Researcher: The surface this binder covers is a stretch of strands and neighbouring loops, with acidic side chains among hydrophobic ones. It belongs to an SMI1/KNR4 family protein from Streptomycetaceae.

The target sequence is: MAVQLRDVDDDLLDRIIELADLPWSYRAFEDAFVRNGWHHVGAGGEPVIGWLDAWPIGGHWLELGEYPGCGDDTDAVCDHPECRTDCSIVLPFAYVTEGEIPEGWDADGGVDAYEAAWDRMARRLSARLGAPEPPGPDTEVSEFASRSVVWSRGEAWVVLLDGDDPFSYGPWRRAGIEVRPRSDGGEA

The starting minibinder, 64 residues with two helices, is: HHKTDKEKAIRRVEVIIEFIDYIIDILENQEDIKEAKEEVEFNIHRINVVMYLLKKLLIKMAKQ

A model of the two together, with the target as the first chain:
């Protein structure tokens, strides 16, 4: 299997984790993206953030789910579990494939490099967030990941996930860090 | 108003169409296919992310 690693430095990792502390509103996330320089500039000079997109942030991409919020009030925090379960921000950091090898991928690094990246990220997240949540019915996990490790932080789950592949009918698999709201209405 | 699953699904299809239109514009305006290749491939990746989100939503809806 071929592998591509996208190195996540400590500053980027910290900025992703800090999203977990935000109220789950459109304005809070827009402001955070602008502060981080993760916005694009529109034709009128306005900040642009592409929810429902693969969103470039320098040498990385975010996989952005539904925008935070569920109405016209940009300051409002969405408190409906069904709306909250679609909100997600994923930072992928490793890809692996058995299929045709894309240009620039390591043809021989394969599963060992992917697993080492996973193990290293798990240690980095535990160092920042403490012990992960025990597996059980009370933890929110990505429903299509082949494995995950979950931490509670602020109003969110921070999820280390594997196998939740955007190309799910292709040979690709990826590891990422997901920040998503807890379905329990945001009790901290 | 809270977003219904139908409204979310329609929105995801609308976003995919916007990305397809962008690919068409690239191919129509770029004479060198090699130079356009990276930009088209980026837009294909965007489509795949949103298609994945649509697939997840449709599976959820089918279980209801």
């Amino acid at each position: 299997m071929a592998v591509q690693l996208r190195d996540v430095d400590d500053d980027l990792l910290d900025r992703i984790i800090e999203l977990a502390d935000l109220p789950w509103s459109y304005r809070a996330f827009e402001d955070a993206f602008v502060r981080n320089g993760w916005h694009h500039v529109g034709a009128g000079g306005e900040p642009v953030i592409g929810w429902l997109d693969a969103w470039p942030i320098g040498g990385h991409w975010l996989e952005l789910g539904e925008y935070p919020g569920c109405g016209d009030d940009t300051d409002a925090v969405c408190d409906h579990p069904e709306c909250r379960t679609d909100c997600s921000i994923v930072l992928p950091f490793a890809y692996v494939t058995e299929g045709e090898i894309p240009e620039g991928w390591d043809a021989d690094g394969g599963v060992d490099a992917y697993e080492a990246a996973w193990d290293r990220m798990a240690r980095r997240l535990s160092a920042r967030l403490g012990a992960p949540e025990p597996p059980g019915p009370d933890t929110e996990v990505s429903e299509f990941a082949s494995r995950s490790v979950v931490w509670s932080r602020g109003e969110a789950w921070v999820v280390l996930l594997d196998g939740d592949d955007p190309f799910s009918y292709g040979p690709w698999r990826r590891a990422g860090i997901e920040v998503r709201p807890r379905s329990d209405g945001g009790e901290a | 108003h809270h977003k219904t699953d139908k409204e979310k699904a329609i929105r995801r299809v609308e976003v995919i169409i916007e990305f397809i239109d962008y690919i068409i514009d690239i191919l129509e305006n770029q004479e060198d296919i090699k130079e356009a290749k990276e930009e088209v491939e980026f837009n294909i990746h965007r489509i795949n992310v949103v298609m994945y989100l649509l697939k997840k939503l449709l599976i959820k809806m089918a279980k209801q």

Modeller: All structures and outcomes here are computed, not measured. Each variant is compared with the current lead, initially that starting design.

Researcher: With V50F, would the binder hold the target more firmly?

Modeller: No, far less firmly, as predicted. Val50, on the second helix, just grazes target Leu52 and Asp53. Phenylalanine leaves no reliable binding pose, perhaps because its ring lacks room.

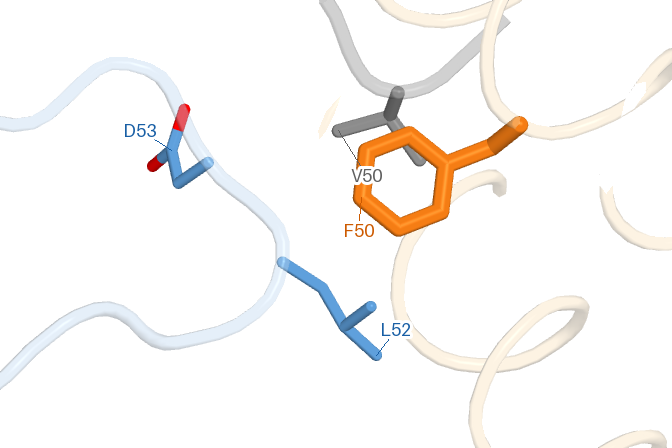
V50F beside target Leu52 and Asp53, with the old side chain gray, the new one orange and target residues blue. Dashes in these pictures mark polar contacts in a single prediction; only those that persist from model to model count as bonds in the text.

Researcher: Does R46I weaken or strengthen the grip?

Modeller: It greatly weakens the predicted grip. Arg46, on the second helix, forms a salt bridge with target Asp53. Isoleucine cannot pair with that charge, and the binder's placement becomes uncertain.

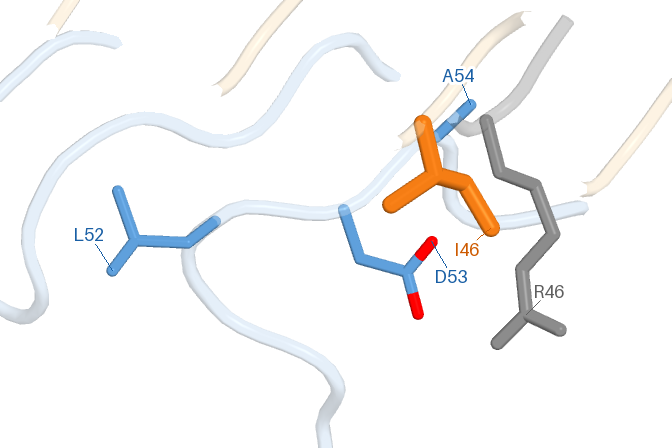
R46I with target Leu52, Asp53 and Ala54.

Researcher: Does H1K retain, exceed or fall short of the current lead's binding?

Modeller: It exceeds it in the prediction and is carried forward. Both terminal residues only brush target Cys70 and Gly71, while binder Lys3 and His45 lose contacts with target Gly69 and Phe167, respectively. The contacts don't explain the gain.

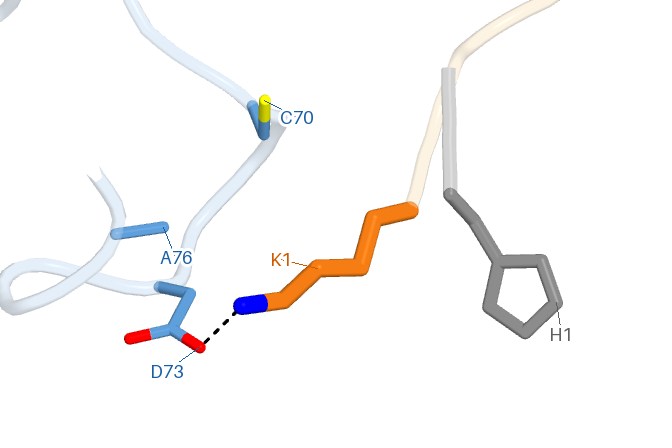
H1K with target Cys70, Asp73 and Ala76.

Researcher: What is your best estimate for K1Y+L57A?

Modeller: Much weaker predicted binding, with no dependable pose. Lys1 hardly meets the target, and second-helix Leu57 only skims target Asp86, so neither contact explains the loss.

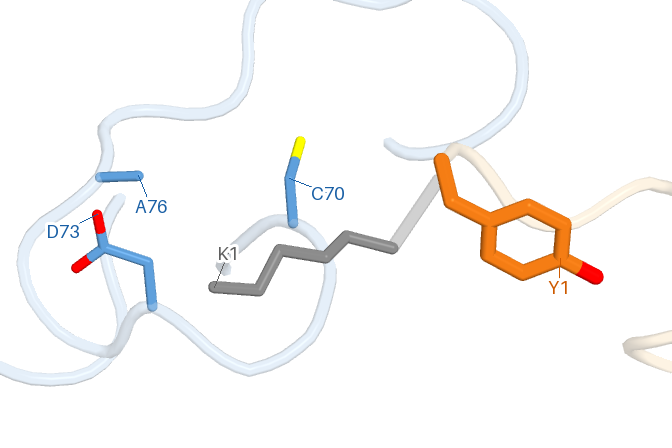
K1Y with target Cys70, Asp73 and Ala76.

Researcher: Can R46N be regarded as beneficial?

Modeller: No, it is predicted to be very detrimental. Asparagine is polar but short and neutral, so it cannot reproduce the salt bridge to target Asp53, and no convincing complex emerges.

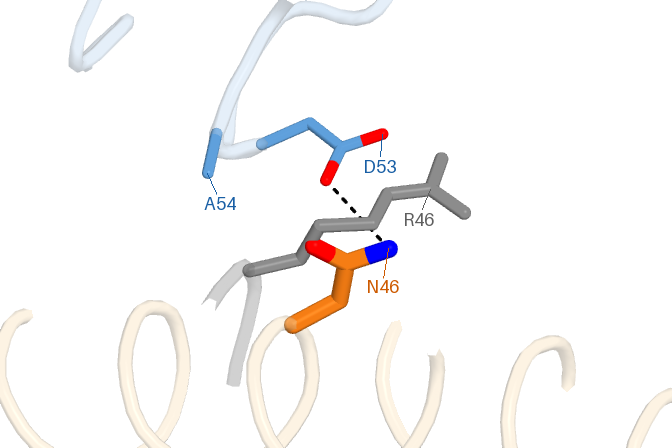
R46N with target Asp53 and Ala54.

Researcher: Would R46Q give a firmer hold?

Modeller: No, the modelled hold is far weaker, and the pose again unreliable. Glutamine reaches further than asparagine, suggesting that hydrogen bonding alone is insufficient opposite target Asp53.

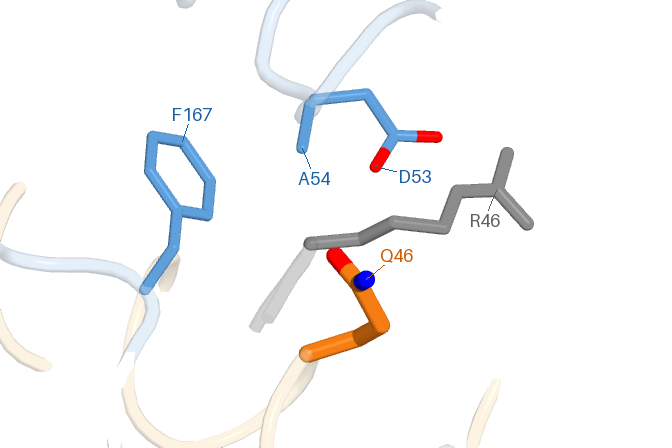
R46Q with target Asp53, Ala54 and Phe167.

Researcher: Does H2M+L53Y tighten or loosen the grip?

Modeller: It loosens the predicted grip. His2, in the binder's opening loop, rests against target Cys70, His80 and Cys83, whereas methionine keeps only Cys83. On the second helix, Tyr53 retains leucine's contacts with target Leu52 and Gly65, adds Leu64 and Ser88, and hydrogen-bonds to Ser88 and the Gly65 backbone. Losses at position 2 may outweigh those gains, though polar contacts also shift elsewhere.

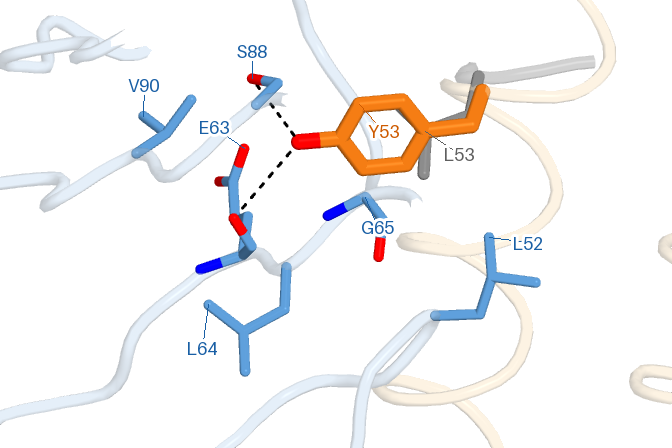
L53Y with target Leu52, Leu64, Gly65 and Ser88.

Researcher: How does K3M compare with the current lead?

Modeller: Its computed binding falls short. Loop residue Lys3 lightly touches target Glu66, while methionine makes no lasting contact. Losing a positive charge near an acidic surface may be the cost, even though binder Arg11 gains a salt bridge to that glutamate.

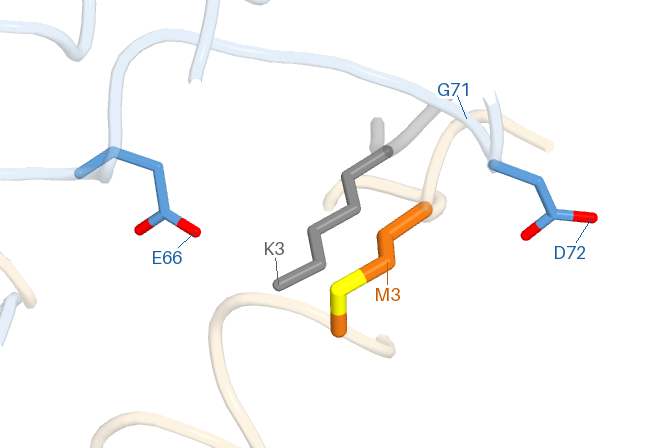
K3M with target Glu66, Gly71 and Asp72.

Researcher: Does I17E+Y52T strengthen, weaken or preserve binding?

Modeller: It strengthens it, by this prediction, and both replacements join the current lead. First-helix position 17 has no persistent target contact either way. On the second helix, Tyr52 lies against target Phe144 and Asp165; the smaller threonine gives up Phe144 but hydrogen-bonds to Asp165. Binder Val50 also settles against target Leu52 as binder Leu53 leaves it. The new hydrogen bond may help, but neither replacement is tested alone.

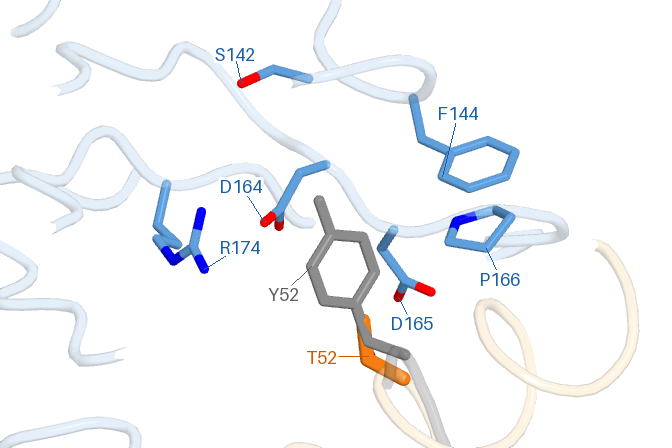
Y52T with target Phe144, Asp165 and Pro166.

Researcher: Is V50A+K63Q good for engaging the target?

Modeller: No, it is computed to be highly detrimental. Alanine scarcely reaches target Leu52, and glutamine, near the second helix's end, loses Lys63's salt bridge to target Glu143. Either the lost packing or the lost charge could be responsible.

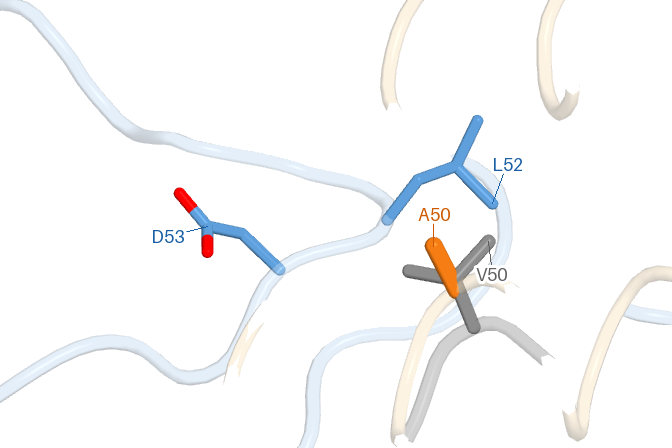
V50A with target Leu52 and Asp53.

Researcher: Would the binder hold on more firmly with F19D+K63E?

Modeller: No, far less firmly in the prediction, with no trustworthy pose. First-helix Phe19 leans on target Asp53, and binder Lys63 pairs with target Glu143. Both replacements put an acid opposite an acid, so repulsion is plausible.

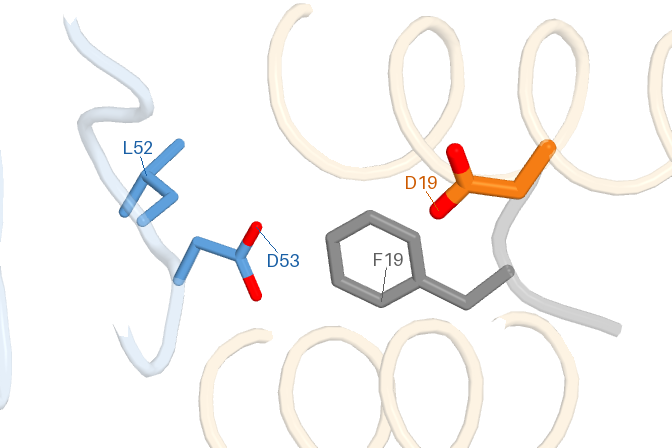
F19D with target Leu52 and Asp53.

Researcher: Does D5F+R12V weaken or strengthen the grip?

Modeller: It sharply weakens the modelled grip. On the first helix, Phe5 removes a like-charge approach to target Asp86 and contacts target Glu82 and Thr85. Val12 still meets target Leu52 but loses arginine's salt bridge to target Glu66. That loss may matter, as may second-helix contacts lost at target Asp164 and Pro166.

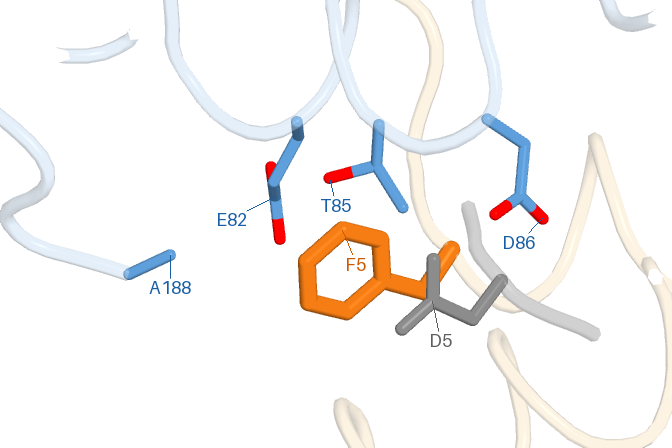
D5F with target Glu82, Thr85 and Asp86.

Researcher: Does H2N match, exceed or fall short of the current lead?

Modeller: Its predicted binding falls far short. His2 nestles among target Cys70, His80 and Cys83, now hydrogen-bonding to His80. Asparagine only grazes them, suggesting that the ring fills this site better than a small amide.

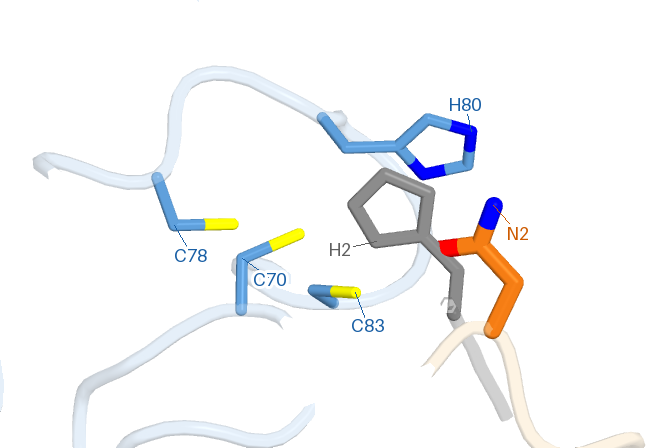
H2N with target Cys70, Cys78, His80 and Cys83.

Researcher: What is your estimate for R46M?

Modeller: Much weaker computed binding, without a credible pose. Methionine is long and flexible but uncharged, which again points to the salt bridge with target Asp53.

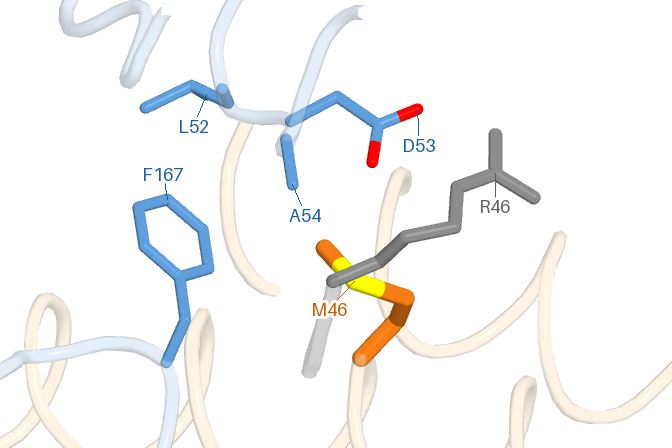
R46M with target Leu52, Asp53, Ala54 and Phe167.

Researcher: Can T52H+L53I be considered beneficial?

Modeller: No, it is predicted to be very harmful, leaving the binder's position unresolved. Histidine may not reproduce Thr52's hydrogen bond to target Asp165, and isoleucine, branching closer to the backbone, may fit poorly where Leu53 meets target Gly65. Their effects cannot be separated.

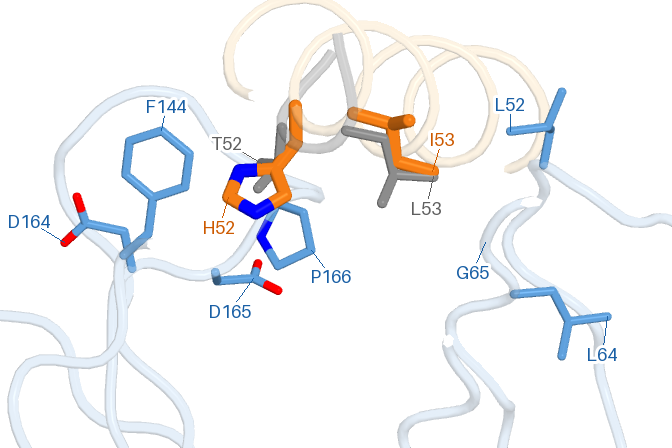
T52H+L53I with target Gly65, Phe144 and Asp165.

Researcher: Would Y22E make the hold firmer?

Modeller: No, it is expected to be about as firm as before, and the current lead stays. Neither side chain at this first-helix position steadily contacts the target.

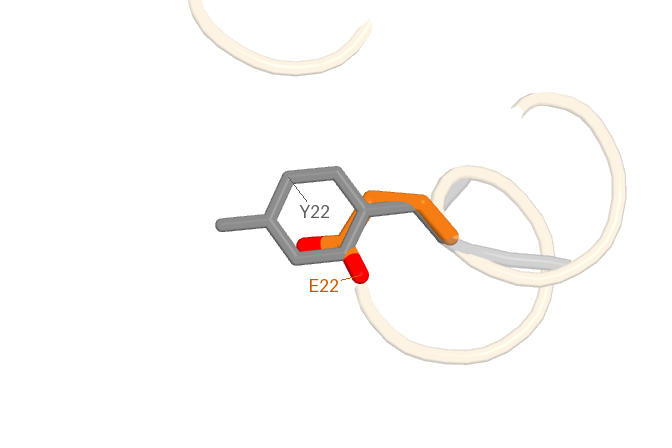
Y22E, with no target residue close enough to be drawn.

Researcher: Does R12Y+L53Y weaken or strengthen the grip?

Modeller: It strengthens the predicted grip, and both replacements are kept. Tyr12 stays against target Leu52 and trades the Glu66 salt bridge for hydrogen bonds to target Glu66 and Asp86. Where Leu53 meets only target Gly65, Tyr53 also reaches target Leu64, Asp86 and Ser88, hydrogen-bonding to the serine. Rings tipped with hydroxyls seem to suit this mixed surface, though neither earns the credit alone.

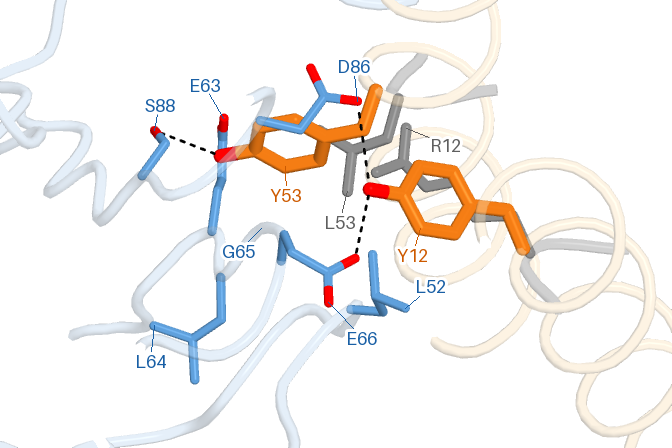
R12Y+L53Y with target Leu52, Leu64, Gly65, Glu66, Asp86 and Ser88.

Researcher: Which design is best overall?

Modeller: The one carrying H1K+R12Y+I17E+Y52T+L53Y. It is predicted to bind far better than the start, with a confidently modelled interface.

Its sequence is: KHKTDKEKAIRYVEVIEEFIDYIIDILENQEDIKEAKEEVEFNIHRINVVMTYLKKLLIKMAKQ

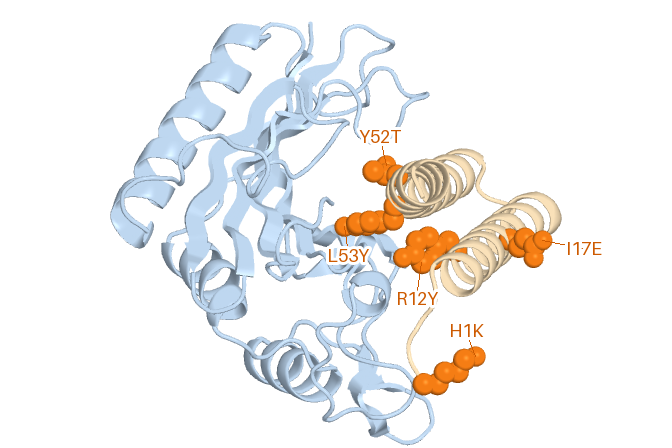
The final complex, with the target pale blue, the binder pale orange and side chains that differ from the start as orange spheres.

Researcher: What does this target want from a binder?

Modeller: The predictions most clearly favor arginine at binder position 46, opposite target Asp53, and histidine at 2, among target Cys70, His80 and Cys83. They also favor lysines at 1 and 3, and valine at 50 against target Leu52.

Paired replacements give less direct support to tyrosines at 12 and 53, threonine at 52 alongside glutamate at 17, phenylalanine at 19, and lysine at 63 facing target Glu143. The predictions argue against neutral residues at 46, a small amide at 2, a bulky ring at 50, and new acids facing the target's own.